Redesigning a nanobody against ArdA

The starting design is a nanobody that sits against the antirestriction protein ArdA of Paenibacillus flagellatus, mainly through its CDR2 and CDR3 loops. All structures and effects on binding described here are inferred by computation, not observed in experiments.

Target sequence: MVEIKVYISNLAKYNDGELVGDWITLPTDSEILESFIEKILGEDDEYAIHDYEAFFSIYEFDNPYKLNELLQQLKSYDSRLIQSLFYNLSSLEDVLRVLGSGEYSCYYDMESMQDVGL

Starting design: QVQLVETGGGLVQAGGSLRLSCAASGSTISTYLMGWFRQAPGKEREFVATIFPGGHHSYYADSVKGRFTISRDNGKNMVYLQMHSLKPEDTAIYYCAALRLRVRSKLSEPDYWGQGTQVTVSS

Predicted complex (target, then binder):
């Protein structure tokens, strides 16, 4: 199972020298993520990802809702399989597409993942 | 309690380079927002640079952007400020600072300060 952490910042406050933000673990319930971001923003309307803990790069203006949706769909898969596919594909969207098709045995080293009992 | 000790200050000619180090002790800095501030004689202390706990975002004062680079090594409990293209206006005491990230915090009000290291840039 893949879990990541992201720090969401209120950009208006950040640009004014005030740090308003917090860490959230993804994947989470979409309603929980929405409420979390609304609390961070208050009356403001812009946020950014200013820090993270993940095996892949996350950029400042990446969409946390899309990231959450992708991670929700990856929840049932083994994290070593996901990371192996990501190493070859470099996109979580492509990892999910390959997992959904069942064609991941055509990527090198997939037989060793099958030997782990997946 | 975090204790911060800066090193690497000194006298350098304009156009030169220096690297400041900040050694933290008492607690790991891995969850802290870390930064550098400076104070010239007769002036208020001013923000220089900050870096988030994971090292994935840094922010710079306009006066140093492109010339200074902040970095951190959480494994060694260290923060660095690499300074290039130094100007006489960069002459100041440089302070390392640590801020505990709360839901609401001010960048100008860190929780812990070092004692400072002098940087002098001659023309």
């Amino acid at each position: 199972m893949v879990e990541i952490k992201v720090y969401i910042s209120n950009l208006a406050k950040y640009n004014d020298g005030e740090l308003v933000g917090d860490w959230i673990t993804l994947p989470t319930d979409s309603e929980i993520l929405e409420s979390f971001i609304e609390k961070i923003l208050g009356e403001d309307d812009e946020y950014a990802i200013h820090d993270y803990e993940a095996f892949f790069s996350i950029y400042e203006f990446d969409n946390p809702y899309k990231l959450n949706e992708l991670l929700q769909q990856l929840k049932s898969y083994d994290s070593r399989l996901i990371q192996s596919l990501f190493y070859n594909l470099s996109s979580l969207e492509d990892v999910l597409r390959v997992l959904g098709s069942g064609e991941y045995s055509c990527y090198y080293d997939m037989e060793s993942m099958q030997d782990v009992g997946l | 309690q975090v204790q911060l000790v800066e090193t690497g200050g000194g006298l350098v000619q304009a156009g030169g380079s220096l690297r400041l180090s900040c050694a933290a002790s008492g607690s790991t800095i891995s969850t802290y927002l870390m930064g550098w501030f400076r104070q010239a004689p007769g002036k208020e202390r001013e923000f220089v640079a900050t870096i988030f706990p994971g090292g994935h975002h840094s922010y710079y004062a306009d006066s140093v952007k492109g010339r200074f680079t902040i970095s951190r090594d959480n494994g060694k409990n260290m923060v660095y400020l690499q300074m290039h293209s130094l100007k006489p206006e960069d002459t100041a005491i440089y302070y390392c600072a640590a801020l505990r990230l709360r839901v609401r915090s001010k960048l100008s009000e860190p929780d812990y300060w070092g004692q400072g290291t002098q940087v002098t840039v001659s023309s």

Residues are numbered sequentially along each chain, not by an antibody scheme. In CDR2, the binder's Phe52, Gly54, His56, His57 and Tyr59 meet a patch formed by target Tyr7, Tyr14, His50, Asp51 and Tyr52. CDR3 runs along target residues 17 to 21, pairing backbone to backbone with a strand, and binder Leu33 in CDR1 touches target Leu19. Each round alters the baseline, the best design so far, and only a superior variant replaces it.

Problem: What does His56→Phe do in the binder's CDR2?

Solution: The variant is far inferior by the score. Histidine lies against target Asp51 and Tyr52 and hydrogen-bonds to the latter. Phenylalanine keeps a ring but gives no reliable pose, suggesting that histidine's polar atoms or smaller size matter.

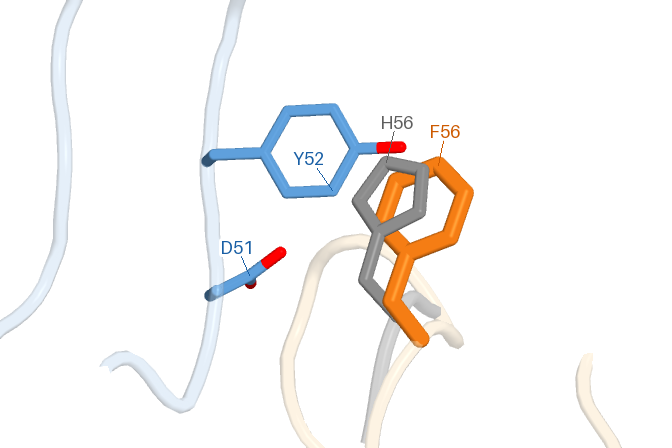
His56→Phe, with the old side chain gray, the new one orange, and target Asp51 and Tyr52 blue. Each close-up shows one of several predicted models, with close polar atoms joined by dashes; the description keeps to bonds found in a majority of the models.

Problem: How does the neighboring change His57→Val fare?

Solution: By the score, it is far inferior. His57 hydrogen-bonds to target Tyr14 and rests against both Tyr14 and His50. Valine is shorter and cannot make that bond, which may be why the binder's placement becomes uncertain.

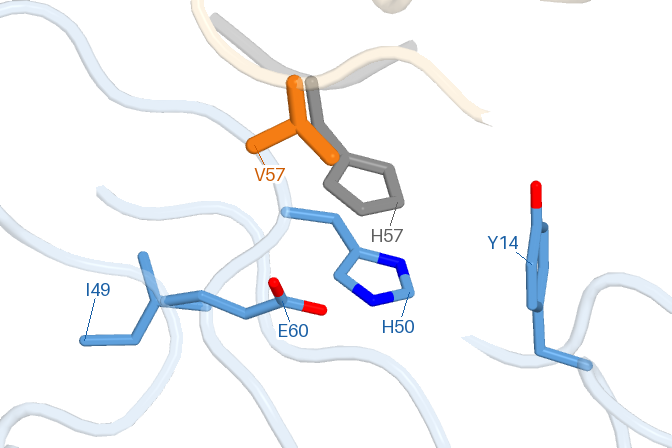
His57→Val beside target Tyr14, His50 and Glu60.

Problem: What if CDR2 takes Phe52→Thr and Gly54→Asp together?

Solution: The pair scores as far inferior. Phe52 contacts target Tyr7, Tyr14, His50 and Asp51, while the Gly54 backbone hydrogen-bonds to Asp51. The variant has no dependable pose. Losing the ring or bringing an acid near Asp51 could be responsible, but this round cannot separate them.

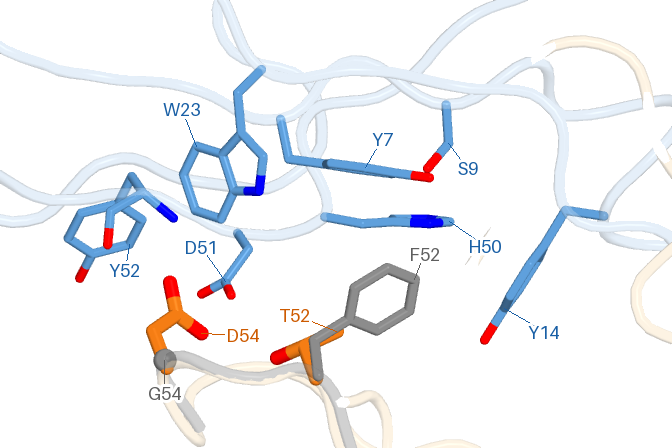
Phe52→Thr and Gly54→Asp overlaid on the baseline pose, near target Tyr7, Tyr14, His50 and Asp51.

Problem: Where does His56→Ile leave the binder?

Solution: It ends up far inferior by the score, and its position is unresolved. Branched, nonpolar isoleucine is probably a poor substitute for a polar ring beside target Asp51 and Tyr52.

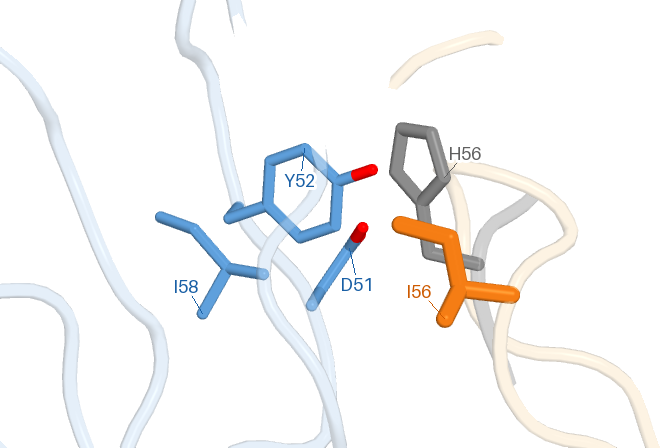
His56→Ile with target Asp51, Tyr52 and Ile58.

Problem: What comes of Phe52→Asn alone?

Solution: The score rates it far inferior. No trustworthy pose emerges, plausibly because a small amide cannot fill the space phenylalanine occupies among the rings of target Tyr7, Tyr14 and His50.

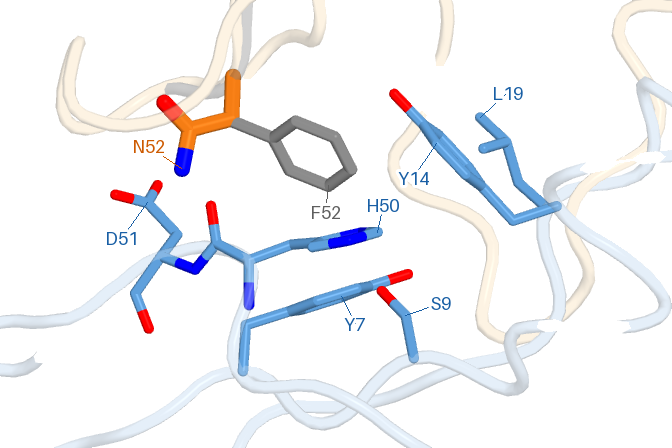
Phe52→Asn overlaid on the baseline pose, among target Tyr7, Tyr14, His50 and Asp51.

Problem: How does CDR2 respond to Gly55→Asn?

Solution: The result is far inferior by the score. Gly55 only grazes target Asp51, so contacts do not explain why the variant cannot be placed reliably. The loop may need a backbone shape that glycine adopts easily.

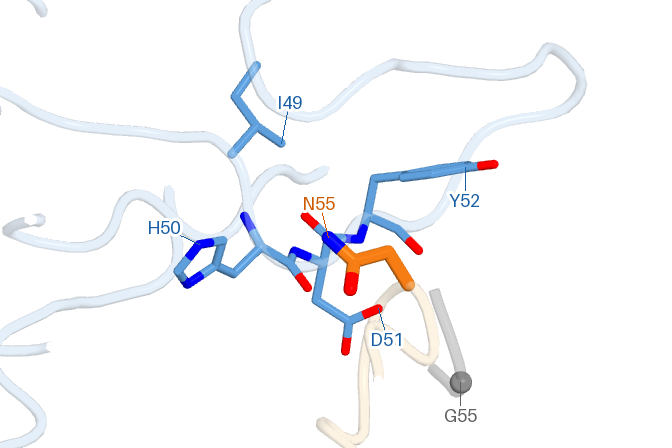
Gly55→Asn overlaid on the baseline pose, near target His50, Asp51 and Tyr52.

Problem: In CDR3, what is the effect of Ser105→Phe?

Solution: This design scores as far inferior. Ser105 sits against target Leu19, and their backbones share a hydrogen bond. With phenylalanine the pose is uncertain, perhaps because the ring crowds that pairing.

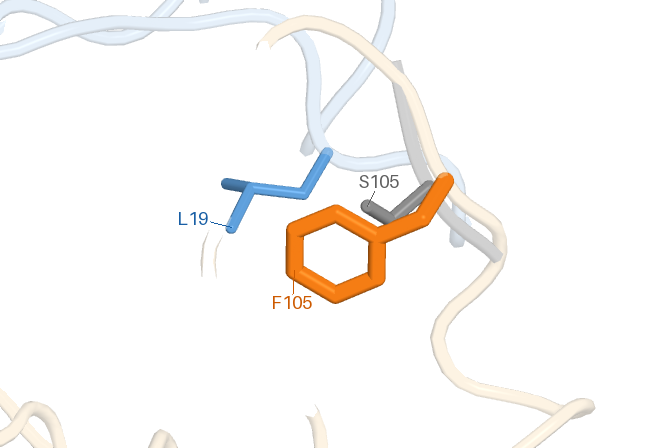
Ser105→Phe beside target Leu19.

Problem: And what of Ser105→Ile?

Solution: It too is far inferior by the score, with no settled pose. Although target Leu19 is hydrophobic, both larger hydrophobic replacements fare badly, so serine's small size or its hydroxyl seems important.

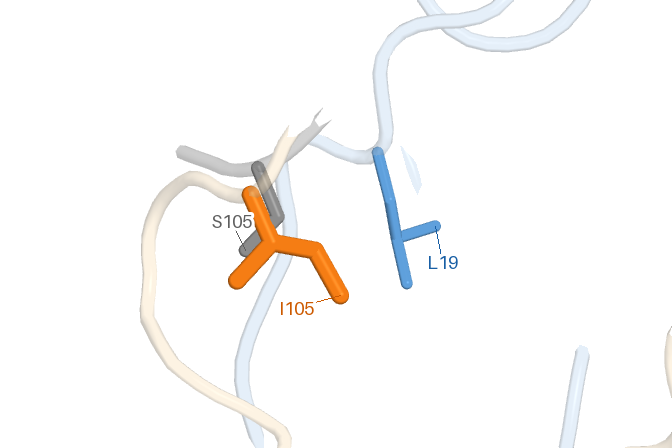
Ser105→Ile beside target Leu19.

Problem: What happens with His56→Gly in CDR2?

Solution: By the score, the design is far inferior. Glycine has no side chain to lay against target Asp51 and Tyr52, and no clear pose results. Crowding alone is therefore unlikely to explain this position's sensitivity.

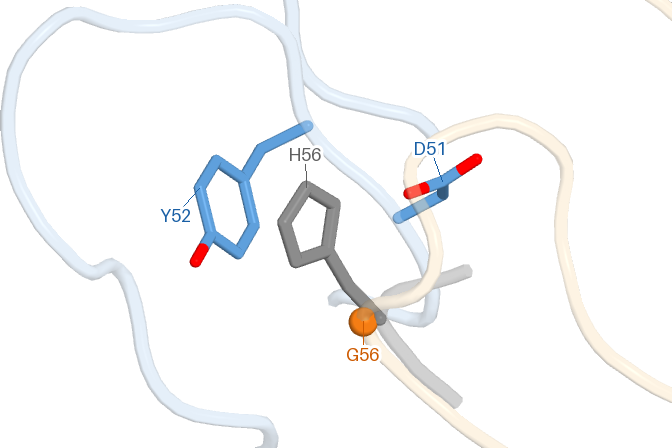
His56→Gly with target Asp51 and Tyr52.

Problem: What does Val103→Trp do in CDR3?

Solution: The score is about level, so valine stays. Both residues form a backbone hydrogen bond with target Gly21, and tryptophan also reaches target Lys39 and Ile40. Added contact does not necessarily improve predicted binding.

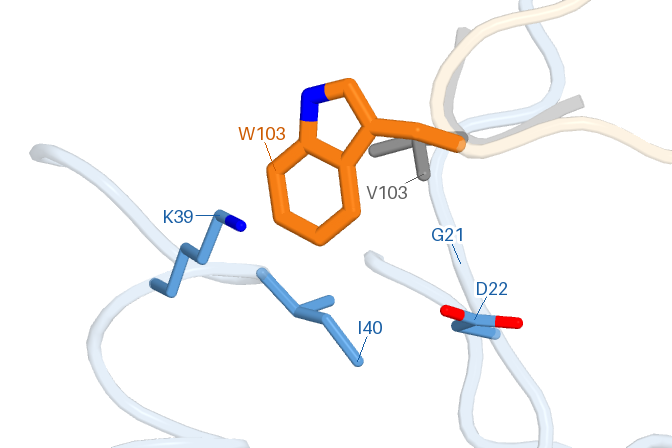
Val103→Trp with target Gly21, Asp22, Lys39 and Ile40.

Problem: How does Leu107→Met, further along CDR3, compare?

Solution: It is superior by the score and enters the baseline. Leucine touches target Gly17 and Leu19. Methionine keeps the Leu19 contact, reaches target Tyr14 and gains a backbone hydrogen bond with Gly17. Its longer, unbranched chain may let the loop settle closer.

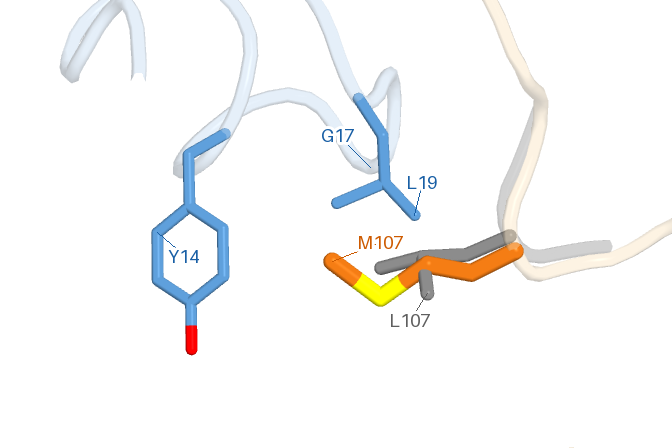
Leu107→Met with target Tyr14, Gly17 and Leu19.

Problem: With Met107 in place, what does His56→Val do?

Solution: The variant is far inferior to the new baseline by the score, and its placement is doubtful. Like the earlier replacements, valine lacks the polar ring that appears to suit target Asp51 and Tyr52.

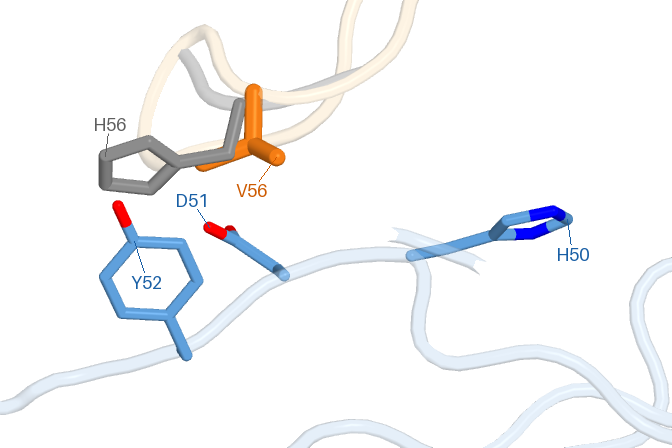
His56→Val near target His50, Asp51 and Tyr52.

Problem: What follows from Pro53→Asn in CDR2?

Solution: The score marks it far inferior. Proline only brushes target Asp51, so lost contact hardly accounts for the lack of a credible pose. Its rigid ring may hold the neighboring binder residues in position.

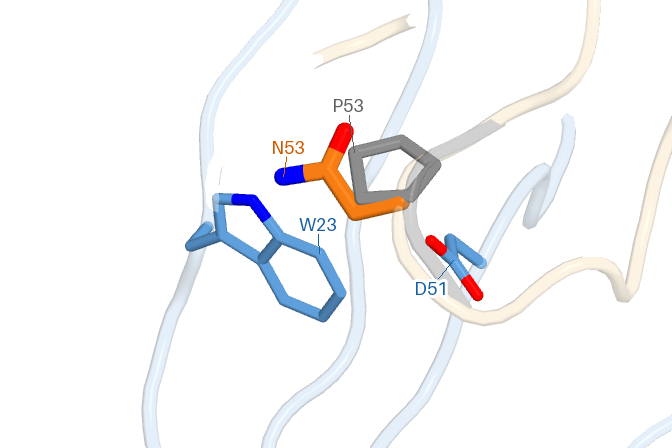
Pro53→Asn near target Trp23 and Asp51.

Problem: How do Leu33→Tyr in CDR1 and Arg104→Glu in CDR3 fare together?

Solution: They are far superior by the score, and both are carried forward. Before the change, Leu33 only skims target Leu19, whereas tyrosine rests against it. Glu104 keeps arginine's contact with target Val20 but gives up the salt bridge to target Glu18. Fuller packing may outweigh that loss, though neither change is tested alone and neither can take the credit.

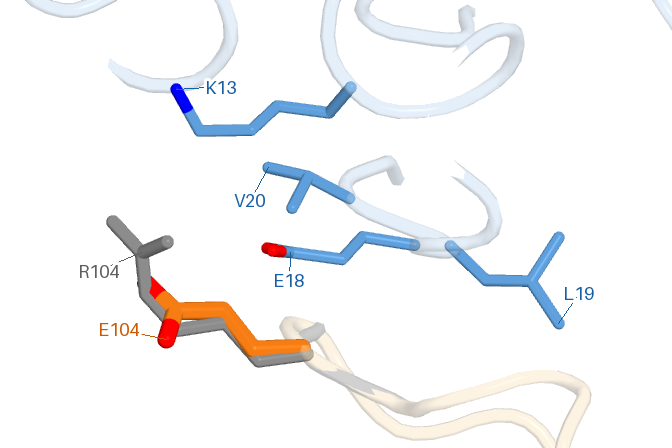
Arg104→Glu with target Lys13, Glu18, Leu19 and Val20.

Problem: What if the binder takes both His56→Ile and His57→Asn?

Solution: The combination is far inferior by the score. In the baseline, these histidines cover target Tyr14, His50, Asp51 and Tyr52 and hydrogen-bond to both tyrosines. Without them no convincing pose appears. Since His56→Ile alone already fares badly, asparagine's own effect is unknown.

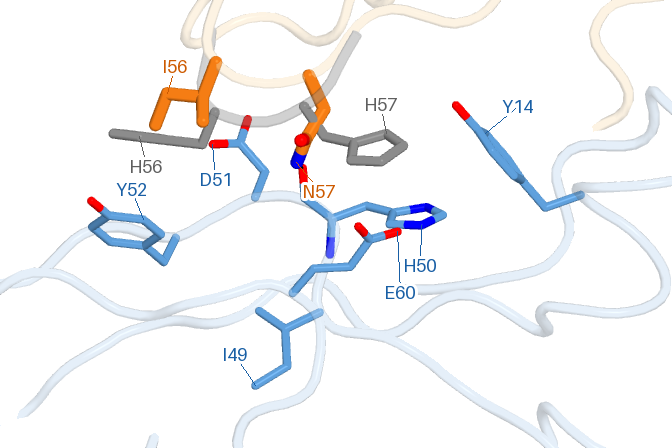
His56→Ile and His57→Asn with target Tyr14, His50, Asp51, Tyr52 and Glu60.

Problem: What is the result of Tyr59→Lys in CDR2?

Solution: Lysine proves superior by the score and joins the baseline. Both side chains lie against target Tyr14, so the contacts leave the gain unexplained. A positive charge may suit this generally acidic target.

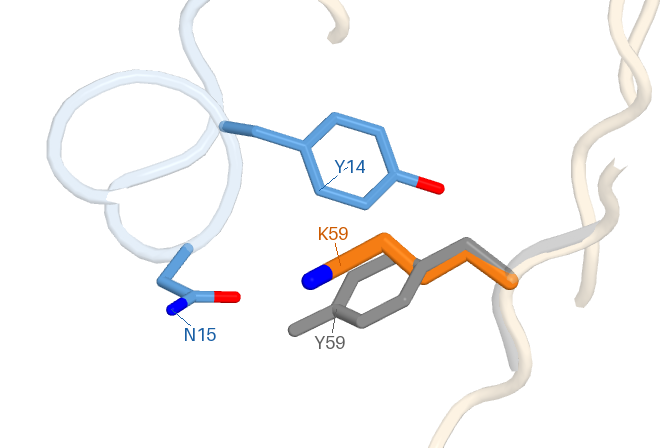
Tyr59→Lys beside target Tyr14 and Asn15.

Problem: How does the binder respond to Phe52→Tyr?

Solution: By the score it is far inferior, so phenylalanine stays. The pose shifts: the new tyrosine meets target Asn88 instead of the patch around target Tyr7 and Tyr14, and binder His57 loses its contact with target Glu60. The original site may have no room for the added hydroxyl.

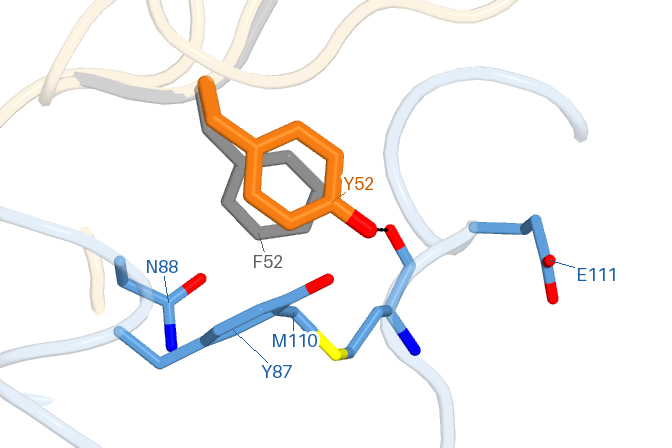
Phe52→Tyr, with the baseline binder overlaid on the new pose, near target Tyr87, Asn88, Met110 and Glu111.

The best design overall carries Leu33→Tyr, Tyr59→Lys, Arg104→Glu and Leu107→Met. It is far superior to the starting design by the score, and its interface is predicted with confidence.

Final design: QVQLVETGGGLVQAGGSLRLSCAASGSTISTYYMGWFRQAPGKEREFVATIFPGGHHSKYADSVKGRFTISRDNGKNMVYLQMHSLKPEDTAIYYCAALRLRVESKMSEPDYWGQGTQVTVSS

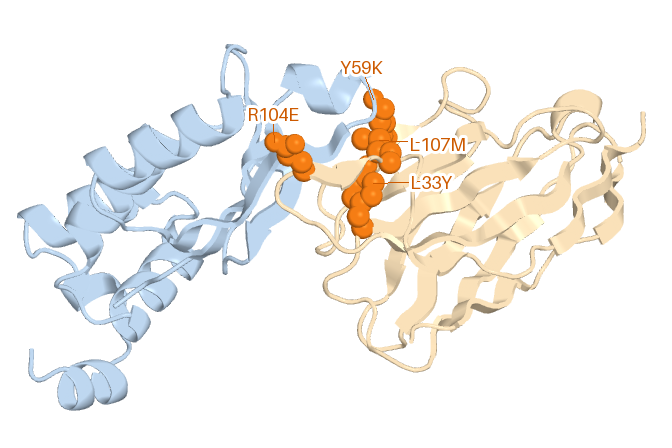
The final complex, with the target pale blue, the binder pale orange, and side chains that differ from the start as orange spheres.

Against this target, the predictions favor keeping the core of the binder's CDR2 intact: phenylalanine at 52 among the target's rings, histidines at 56 and 57 beside target Tyr52 and Tyr14 respectively, and Pro53, Gly54 and Gly55 between them. In CDR3, they favor backbone pairing from binder positions 103, 105 and 107 to target Gly21, Leu19 and Gly17, with a small serine at 105 and a flexible methionine at 107, while 103 accepts valine or tryptophan.

The predicted gains lie around that core, from binder Met107, Lys59, and Tyr33 combined with Glu104. The changes to avoid are a smaller polar side chain or an added hydroxyl at binder position 52, asparagine at 53 or 55, nonpolar replacements for either histidine, and bulky hydrophobic side chains at 105.